User: What chemical problem does a binder face on this EndoU domain-containing protein from Bacillota? The target sequence is EISEGFFGVNPTKNLANDMGVSDENYYLGFTILLLGAPLLLNGLPSNVPNNRPPMQNTNQKQKDATSMNKGVGNPNASIVSDEMRNKILYGERTKGNTFIGGHSPEITNSNPNYAVEEIMTNVDGTKSVKFTTQFSDGNLAKIKKSTLFPETWSSDSIINGIKQVGDTPSLGLRASDGATFHRGIVNGVEVEVVKVGNNVISGYPTGGGSMVIPTGFK

The starting design, a 68-residue minibinder, is MIEELKELLKFMRKQYEKEKKEFDEKFGDPDKLSKKGHREGFIAYRYLHIFKDEADELEKKIKELEAQ

The predicted pose of the binder on its target:
């Protein structure tokens, strides 16, 4: 099936029209040239309204993770709250239209909650992107850069990898709030973690090769 | 046939750059957008990059054909 992007993308049609290609020939040309004969037989593109936003898929937060696992048997075990899990994987709105986090490989254009520009796939299988989302109030998030975990990693593998790195000795301490910085390799992916006490407050893949400790950590 | 696909790819890449520039001019600062602008901006960014993904797929198909 032809993606809705072809029906809704006015820029390509405008250029084709400027080159003397009618609307009808433009859609037919794309169908024949890009998608092959079987997709052509499934129908021609029709006029597609370009004024309806995609439906936001509301990811239900786990509100009732009432079990607090405080590292029974290991008092130094890293803790990722349900809230922090959601922020790491899918992101979270801050003040205004700013968005932080979002490192799940589910952040793709196949997911209607996101709009994604893929920049590159890194040698470790992570992916550098720019992306935005639409908040529940309808507002467009400011576009942010992010590095996404590899497509082969499940959400649980991501969170467990972050905990694994967080459980290693820190590389620095930030005096202002007592946060610790950690860096390690999990299944070939370089991961950085920031904790306050045992609580993870940040976790993300780097794309590899990081040598510099972030500002404020000594 | 490969040459026609290459011309289509060139057209798609050129159009993408034009529309990306227009997106940045129109929707680059969400703090200045009307309600309508917010909705249109998300749709525009999403479709622009779906269009780019399809151009990337076309490029891949051209390289496969050239390797034969």
């Amino acid at each position: 099936e032809i993606s809705e992007g072809f029906f809704g993308v006015n820029p390509t049609k405008n250029l084709a029209n400027d080159m003397g290609v009618s609307d009808e020939n433009y859609y037919l040309g794309f169908t024949i040239l890009l998608l092959g004969a079987p997709l052509l037989l499934n129908g021609l593109p029709s006029n597609v309204p370009n004024n309806r936003p995609p439906m936001q898929n509301t990811n239900q937060k786990q509100k009732d993770a009432t079990s607090m696992n405080k590292g029974v048997g290991n008092p130094n075990a890293s803790i990722v709250s349900d809230e922090m899990r959601n922020k790491i994987l899918y992101g979270e709105r801050t003040k205004g239209n700013t968005f932080i986090g979002g490192h799940s490989p589910e952040i793709t254009n196949s997911n209607p909650n996101y709009a994604v520009e893929e920049i590159m796939t890194n040698v470790d299988g992570t992916k550098s992107v720019k992306f935005t989302t639409q908040f529940s109030d309808g507002n467009l998030a400011k576009i942010k850069k992010s590095t996404l975990f590899p497509e082969t990693w499940s959400s649980d593998s991501i969170i467990n990898g972050i905990k694994q790195v967080g459980d290693t000795p820190s590389l620095g301490l930030r005096a202002s709030d007592g946060a610790t910085f950690h860096r390690g390799i999990v299944n070939g992916v370089e991961v950085e973690v920031v904790k306050v006490g045992n609580n993870v407050i940040s976790g993300y893949p780097t794309g590899g090769g990081s040598m510099v400790i972030p500002t404020g950590f000594k | 046939m490969i040459e026609e696909l290459k011309e289509l790819l060139k057209f798609m890449r050129k159009q993408y750059e034009k529309e990306k520039k227009e997106f940045d001019e129109k929707f680059g600062d969400p703090d200045k957008l009307s309600k309508k602008g917010h909705r249109e901006g998300f749709i525009a960014y999403r479709y622009l990059h779906i269009f780019k993904d399809e151009a990337d797929e076309l490029e891949k198909k051209i390289k496969e054909l050239e390797a034969q």

Model: The site mixes amides and charges with nonpolar side chains, largely on strands and loops. A helical binder has to cover greasy patches without stranding the polar groups between them. All structures and binding changes here are computed, not measured.

User: The first candidate is p.His49Phe, in the binder's second helix. The histidine rests on the target's strand residues Val116 and Glu117.

Model: Predicted binding is sharply reduced. No reliable pose emerges, so there are no new contacts to explain why.

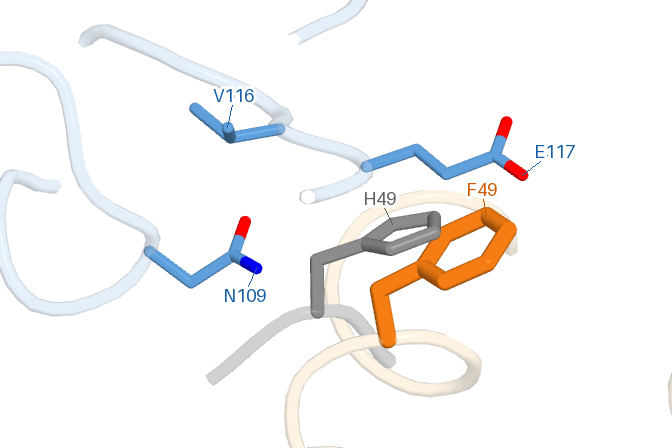
p.His49Phe near Val116 and Glu117, with the old side chain gray, the new one orange and target residues blue. These views use one predicted model apiece and draw its polar contacts as dashes; the text goes by what most predictions agree on, which may be fewer bonds.

User: What about p.Glu54Phe, further along that helix, where the glutamate has no lasting contact?

Model: Again predicted binding is greatly reduced. The ring finds target Val21, but the binder shifts and its Gln15 leaves target Leu15. The new contact apparently fails to pay for the rearrangement.

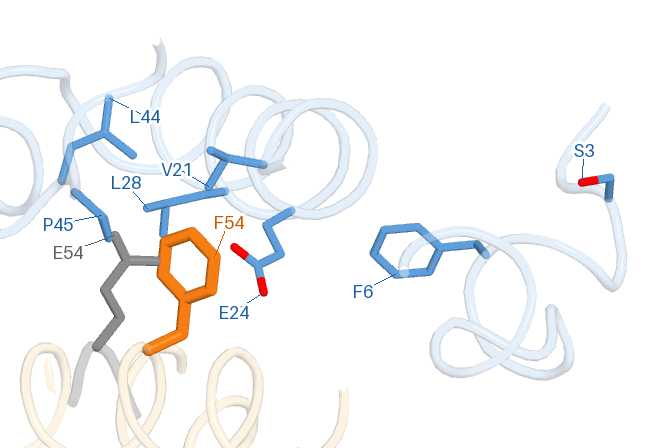
p.Glu54Phe with target Phe6, Val21 and Leu28.

User: Next is p.Gln15Glu/p.Glu19Leu/p.Arg39Leu/p.Ile50Glu. Gln15, in the first helix, lies against target Leu15, and Ile50 against target Asn109. Arg39 grazes the target, and Glu19 is free.

Model: This candidate has much reduced predicted binding. Glu50 still meets Asn109, but the pose moves, Glu15 only brushes target Thr12, and binder Asp53 loses its hydrogen bond to Asn109. Neither leucine gains a real partner. The blame cannot be assigned to one substitution.

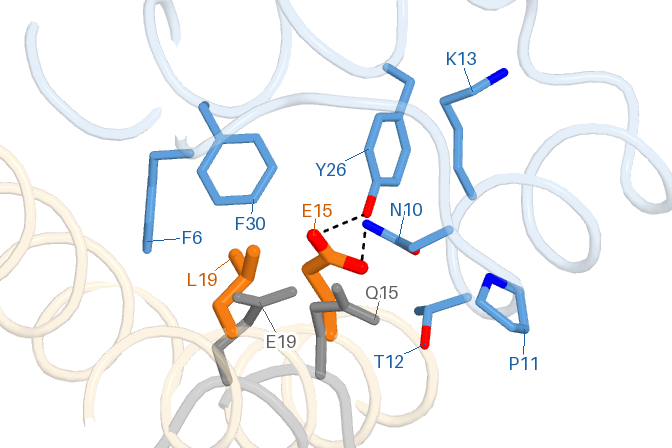
p.Gln15Glu/p.Glu19Leu near target Pro11, Thr12 and Lys13.

User: And p.Gln15Met alone, at that same contact with target Leu15?

Model: Predicted binding is reduced by a wide margin. Methionine keeps the contact, yet the binder moves and its Pro30 leaves target Leu140. A sensible nonpolar pairing may matter less than how the whole binder sits.

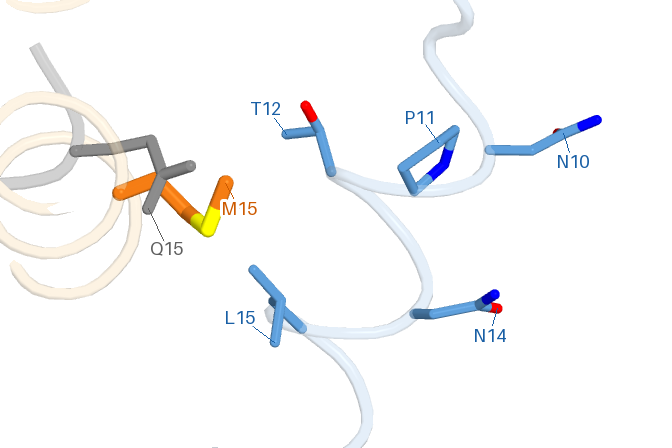
p.Gln15Met beside target Thr12 and Leu15.

User: Consider p.Met12Tyr/p.Arg46Val/p.Ile50Gln/p.Glu54Val. Met12 touches target Phe30, Ile50 touches Asn109, and Glu54 is free. Arg46 hydrogen-bonds to the target backbone at Asn109, Asn111 and Tyr114.

Model: Predicted binding is heavily reduced, with no dependable pose. Valine's side chain cannot donate arginine's hydrogen bonds, a plausible cause that this combination does not isolate.

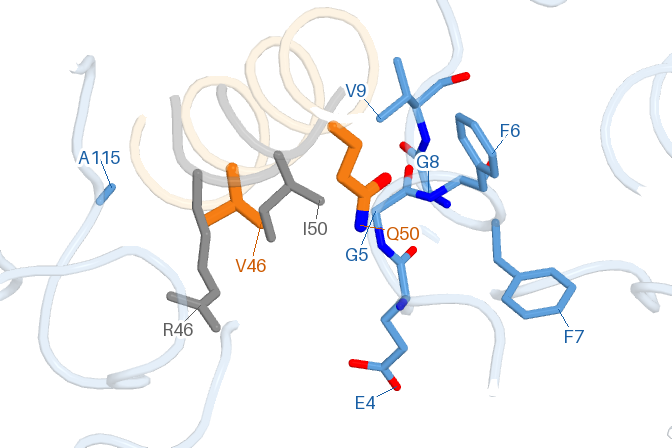
p.Arg46Val/p.Ile50Gln laid onto the earlier pose, near target Phe7 and Ala115.

User: How does p.His49Arg fare, replacing the ring against target Val116 and Glu117?

Model: It leaves predicted binding greatly reduced. A salt bridge to Glu117 looks possible on paper, but no settled complex appears, and the cause is unclear.

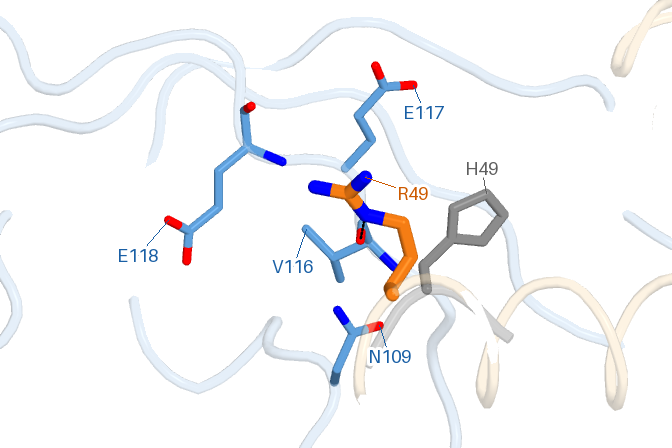
p.His49Arg near target Val116, Glu117 and Glu118.

User: Now p.Asp24Glu/p.His38Asn/p.Arg39Gln/p.Tyr47Phe. His38 lies on target Asn139 and Leu140 and hydrogen-bonds to the latter's backbone. The others touch little or nothing.

Model: Predicted binding is strongly reduced, and the pose is uncertain. His38 has the most to lose, so the shorter asparagine is a suspect, though unproven.

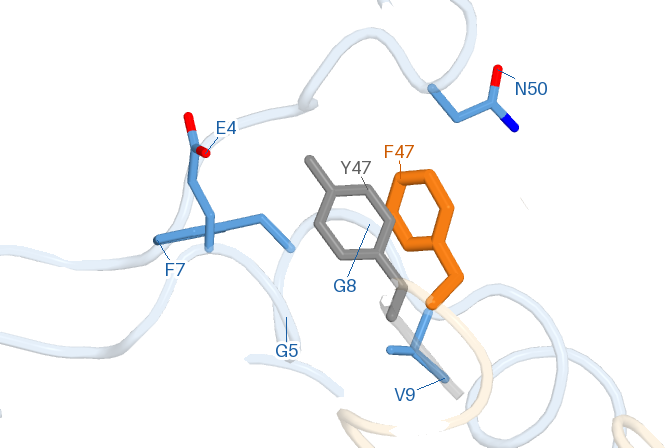
p.Tyr47Phe laid onto the earlier pose, near target Gly8 and Val9.

User: What of p.Phe11Ala/p.Gln15Lys/p.Lys36Glu/p.Glu54Phe? Phe11 covers target Leu15, Ala16 and Met19, Gln15 also meets Leu15, and the other two have no steady partner.

Model: Predicted binding is improved, and this becomes the best design so far, carrying all four substitutions forward. In a shifted pose, Phe54 sits against target Tyr26, Gly29 and Phe30, while binder Lys15 and Phe51 reach target Leu33. Ala11 and Glu36 make no lasting contact. Since p.Glu54Phe alone is unfavorable, the gain seems to need the combination, perhaps because removing the Phe11 ring lets this hydrophobic stretch settle differently.

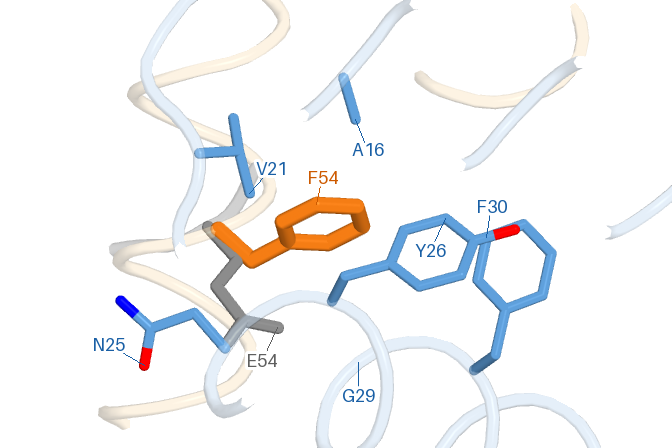
p.Glu54Phe with target Tyr26, Gly29 and Phe30, the old binder laid onto the new pose.

User: On that design, what does p.Pro30Leu do? This proline, in the loop between the helices, touches target Asn97, Leu140 and Lys142.

Model: Predicted binding is reduced. Leucine moves to target Ala115 and Ile143, and binder Asp31 trades its bonds with Asn97 and Lys142 for a salt bridge to Lys130. Proline's rigidity probably holds the loop in a more favorable position.

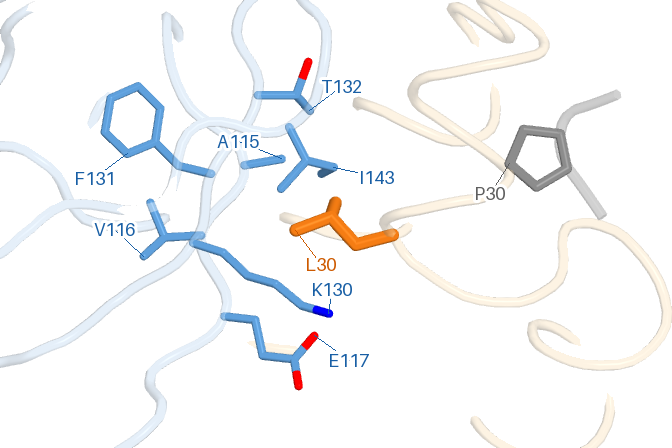
p.Pro30Leu near target Ala115 and Ile143, the old binder laid onto the new pose.

User: Then comes p.His38Asn/p.Phe42Tyr/p.Tyr47Lys/p.Phe51Tyr. His38 holds the target's Leu140 loop, and Phe42 nestles among Asn113 to Ala115, Thr132 to Gln134 and Leu140. Tyr47 meets target Leu28 and Ile32, and Phe51 meets Leu33.

Model: The result is severely reduced predicted binding, without a trustworthy pose. Putting hydroxyls and a charge into packed positions could be costly, but the effects are inseparable.

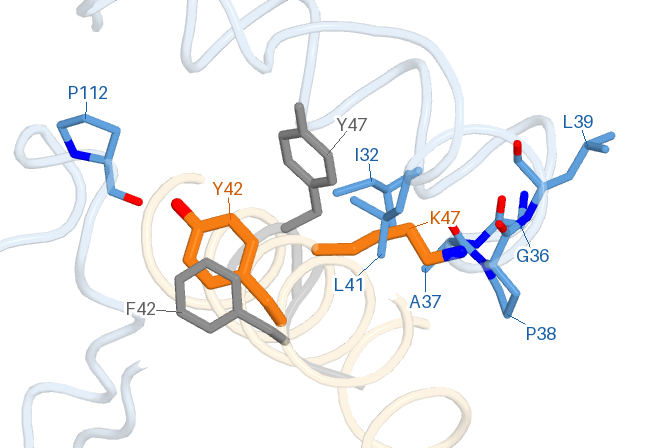
p.Phe42Tyr/p.Tyr47Lys laid onto the earlier pose, near target Ile32 and Pro112.

User: And p.Lys15Arg/p.Lys35Met/p.Tyr45Met/p.Lys52Gly? Lys15 touches target Leu33, Lys35 skims Asp137, and Lys52 bonds to the Glu118 backbone. Tyr45 covers target Ala115, Thr132 and Ile143 and hydrogen-bonds to Glu117.

Model: Predicted binding is far reduced, with no clear placement. The tyrosine's ring and hydroxyl both go, and glycine removes a hydrogen bond while possibly loosening the helix. Any of these might contribute.

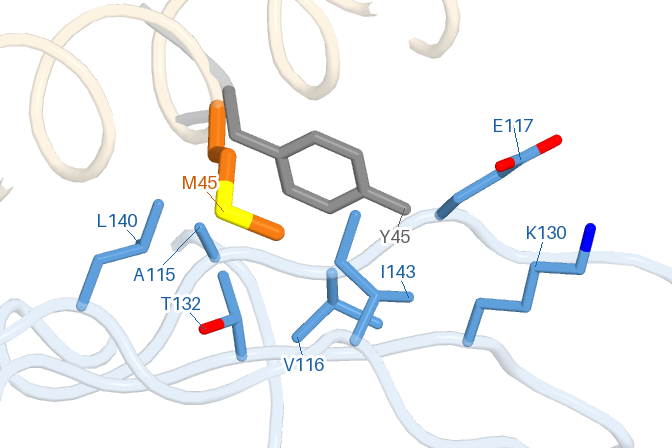
p.Tyr45Met laid onto the earlier pose, near target Glu117, Thr132 and Ile143.

User: What happens with p.Ile50Trp, where isoleucine lies against target Asn25 and Asn109?

Model: There is a large reduction in predicted binding. Tryptophan meets target Leu40 instead, and despite new contacts elsewhere, binder Lys15 and Phe51 both leave Leu33. The indole may be too bulky for the previous arrangement.

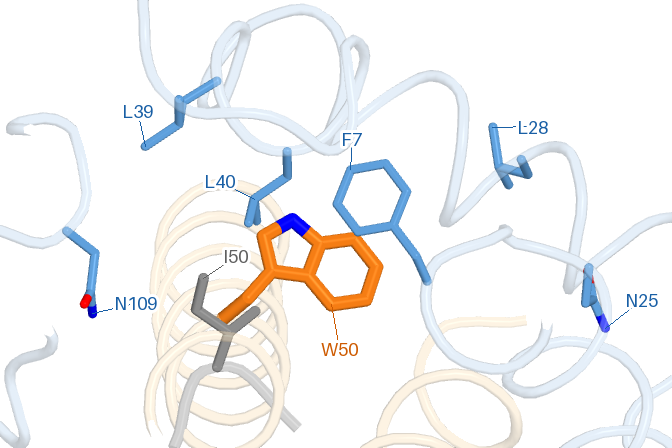
p.Ile50Trp with target Asn25, Leu40 and Asn109.

User: Take p.Glu19Ser/p.Lys20Arg/p.Phe23His/p.Ile50Met. Glu19 and Lys20 graze target Ala37 and Glu117 respectively, Phe23 rests on Ile143, and Ile50 on Asn25 and Asn109.

Model: Predicted binding is essentially unchanged, so the best design so far stays. Arg20 gains a salt bridge to Glu117 but approaches the like charge of target Lys130. His23 and Met50 make only glancing contact, and binder Asp31 loses its salt bridge. Gains and losses appear to cancel.

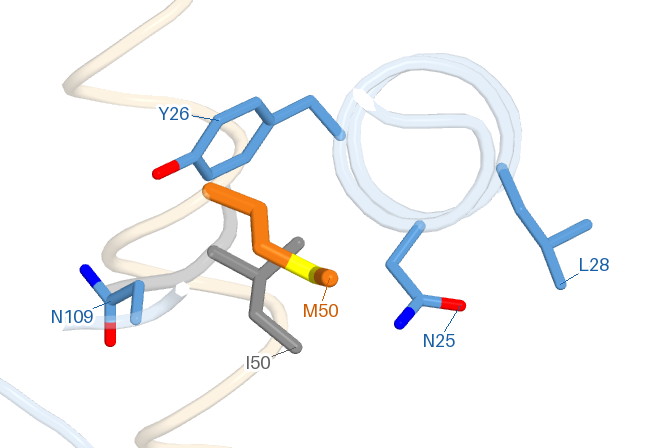
p.Ile50Met near target Asn25 and Asn109.

User: How about p.His38Phe, at the histidine that lies on target Asn139 and Leu140 and bonds to the backbone there?

Model: Predicted binding is greatly reduced. Phenylalanine covers target Gly138 to Leu140 in a shifted pose, but cannot make the hydrogen bond. This loop likely needs a polar partner as well as a ring.

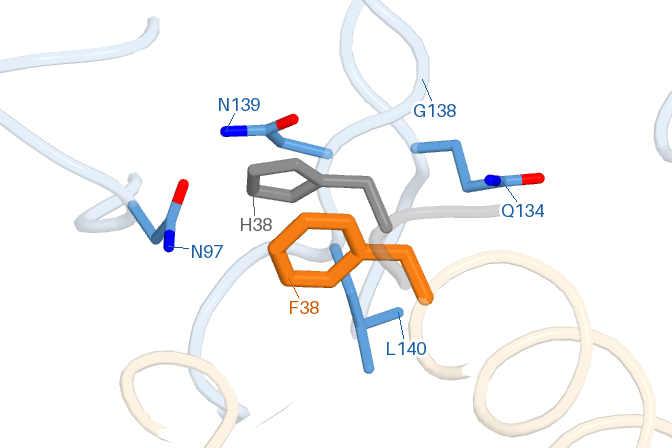
p.His38Phe against target Gly138, Asn139 and Leu140.

User: Next, p.Asp31Glu/p.Glu40Gly/p.Glu57Tyr/p.Leu58Val. Asp31 hydrogen-bonds to target Asn97 and pairs with Lys142, while the rest lack steady contacts.

Model: This candidate's predicted binding is reduced. Glu31 keeps Asn97 but loses the salt bridge, and Tyr57 reaches target Leu15 and Met19 as the pose moves. Glycine within a helix may also cost stability, though no single cause is established.

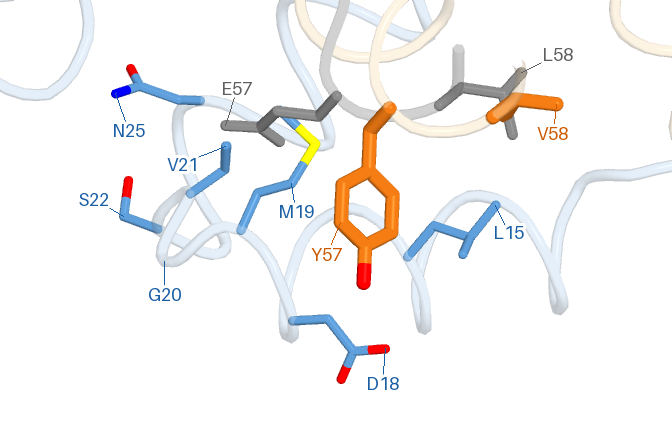
p.Glu57Tyr/p.Leu58Val near target Leu15 and Met19.

User: What does p.Met12Phe do, in the first helix, where methionine now touches target Leu33?

Model: It reduces predicted binding. The ring lands on target Gly29, the binder shifts, and its Phe51 also loses Leu33. Flexible methionine may fit here more easily than a rigid ring.

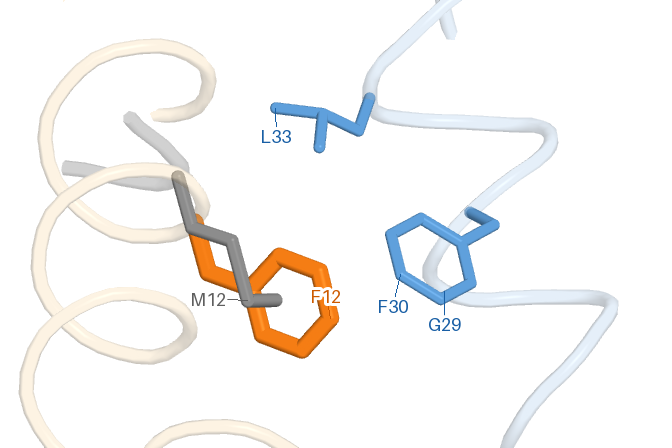
p.Met12Phe near target Gly29, Phe30 and Leu33.

User: And p.Phe42Gln, replacing the ring set among target Tyr114, Thr132, Leu140 and their neighbors?

Model: Predicted binding is drastically reduced, and no convincing pose remains. Although much of that surface is polar, it seems to need a broad nonpolar face that glutamine lacks.

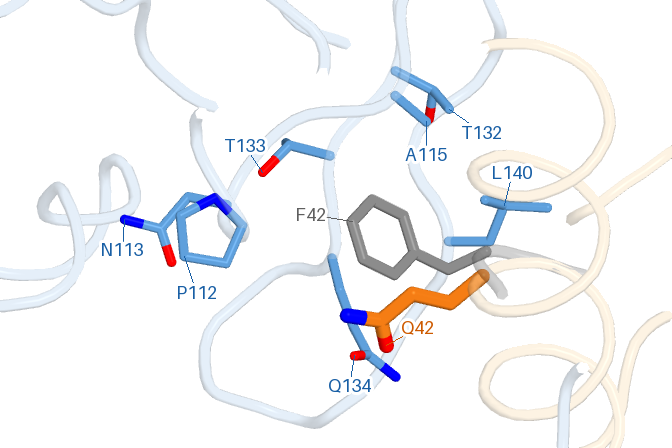
p.Phe42Gln laid onto the earlier pose, near target Asn113, Thr132 and Leu140.

User: What about p.His49Phe on the best design so far? The histidine still rests on target Val116 and Glu117.

Model: Predicted binding is improved, and the substitution is kept. Phenylalanine retains both contacts and extends to target Ala115 and Ile143. As the pose adjusts, binder Tyr45 gains Leu140, while Phe23 leaves Ile143 and Asp31 loses its salt bridge. Wider nonpolar coverage probably helps, but the same substitution is strongly unfavorable in the starting design, so it evidently depends on the earlier changes.

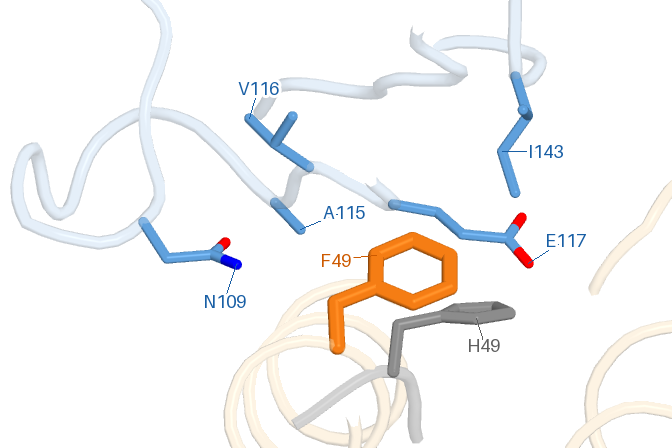
p.His49Phe with target Ala115, Val116, Glu117 and Ile143.

User: Which design is best overall?

Model: The one carrying p.Phe11Ala/p.Gln15Lys/p.Lys36Glu/p.His49Phe/p.Glu54Phe, with a confidently modelled interface and predicted binding much improved over the start. Its sequence is MIEELKELLKAMRKKYEKEKKEFDEKFGDPDKLSKEGHREGFIAYRYLFIFKDFADELEKKIKELEAQ

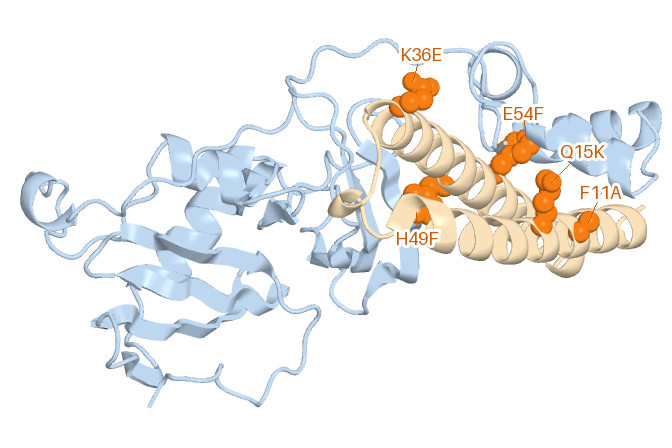
The final complex, target pale blue and binder pale orange, with side chains that differ from the start as orange spheres.

User: What does this target want from a binder?

Model: The predictions favor a second helix that lays aromatic rings across the target's strands and loops: Phe42 by Tyr114, Thr132 and Leu140, Tyr45 by Thr132 and Ile143, and Phe49 over Ala115 to Glu117. Binder Phe54 ends up against target Leu33. Both Phe49 and Phe54 are favored only alongside other substitutions.

Around those rings, they favor hydrogen bonds to the target backbone, from His38 to Leu140 and from Arg46 to Asn109, Asn111 and Tyr114, although Arg46 is never tested alone. Binder Pro30 suits the connecting loop, with Asp31 bonded to target Asn97.

They disfavor glutamine at binder position 42, a ring without hydrogen-bonding ability at 38, leucine at 30 and bulky aromatics at 12 or 50. A new hydrophobic contact is a poor bargain if it pulls the binder away from better ones.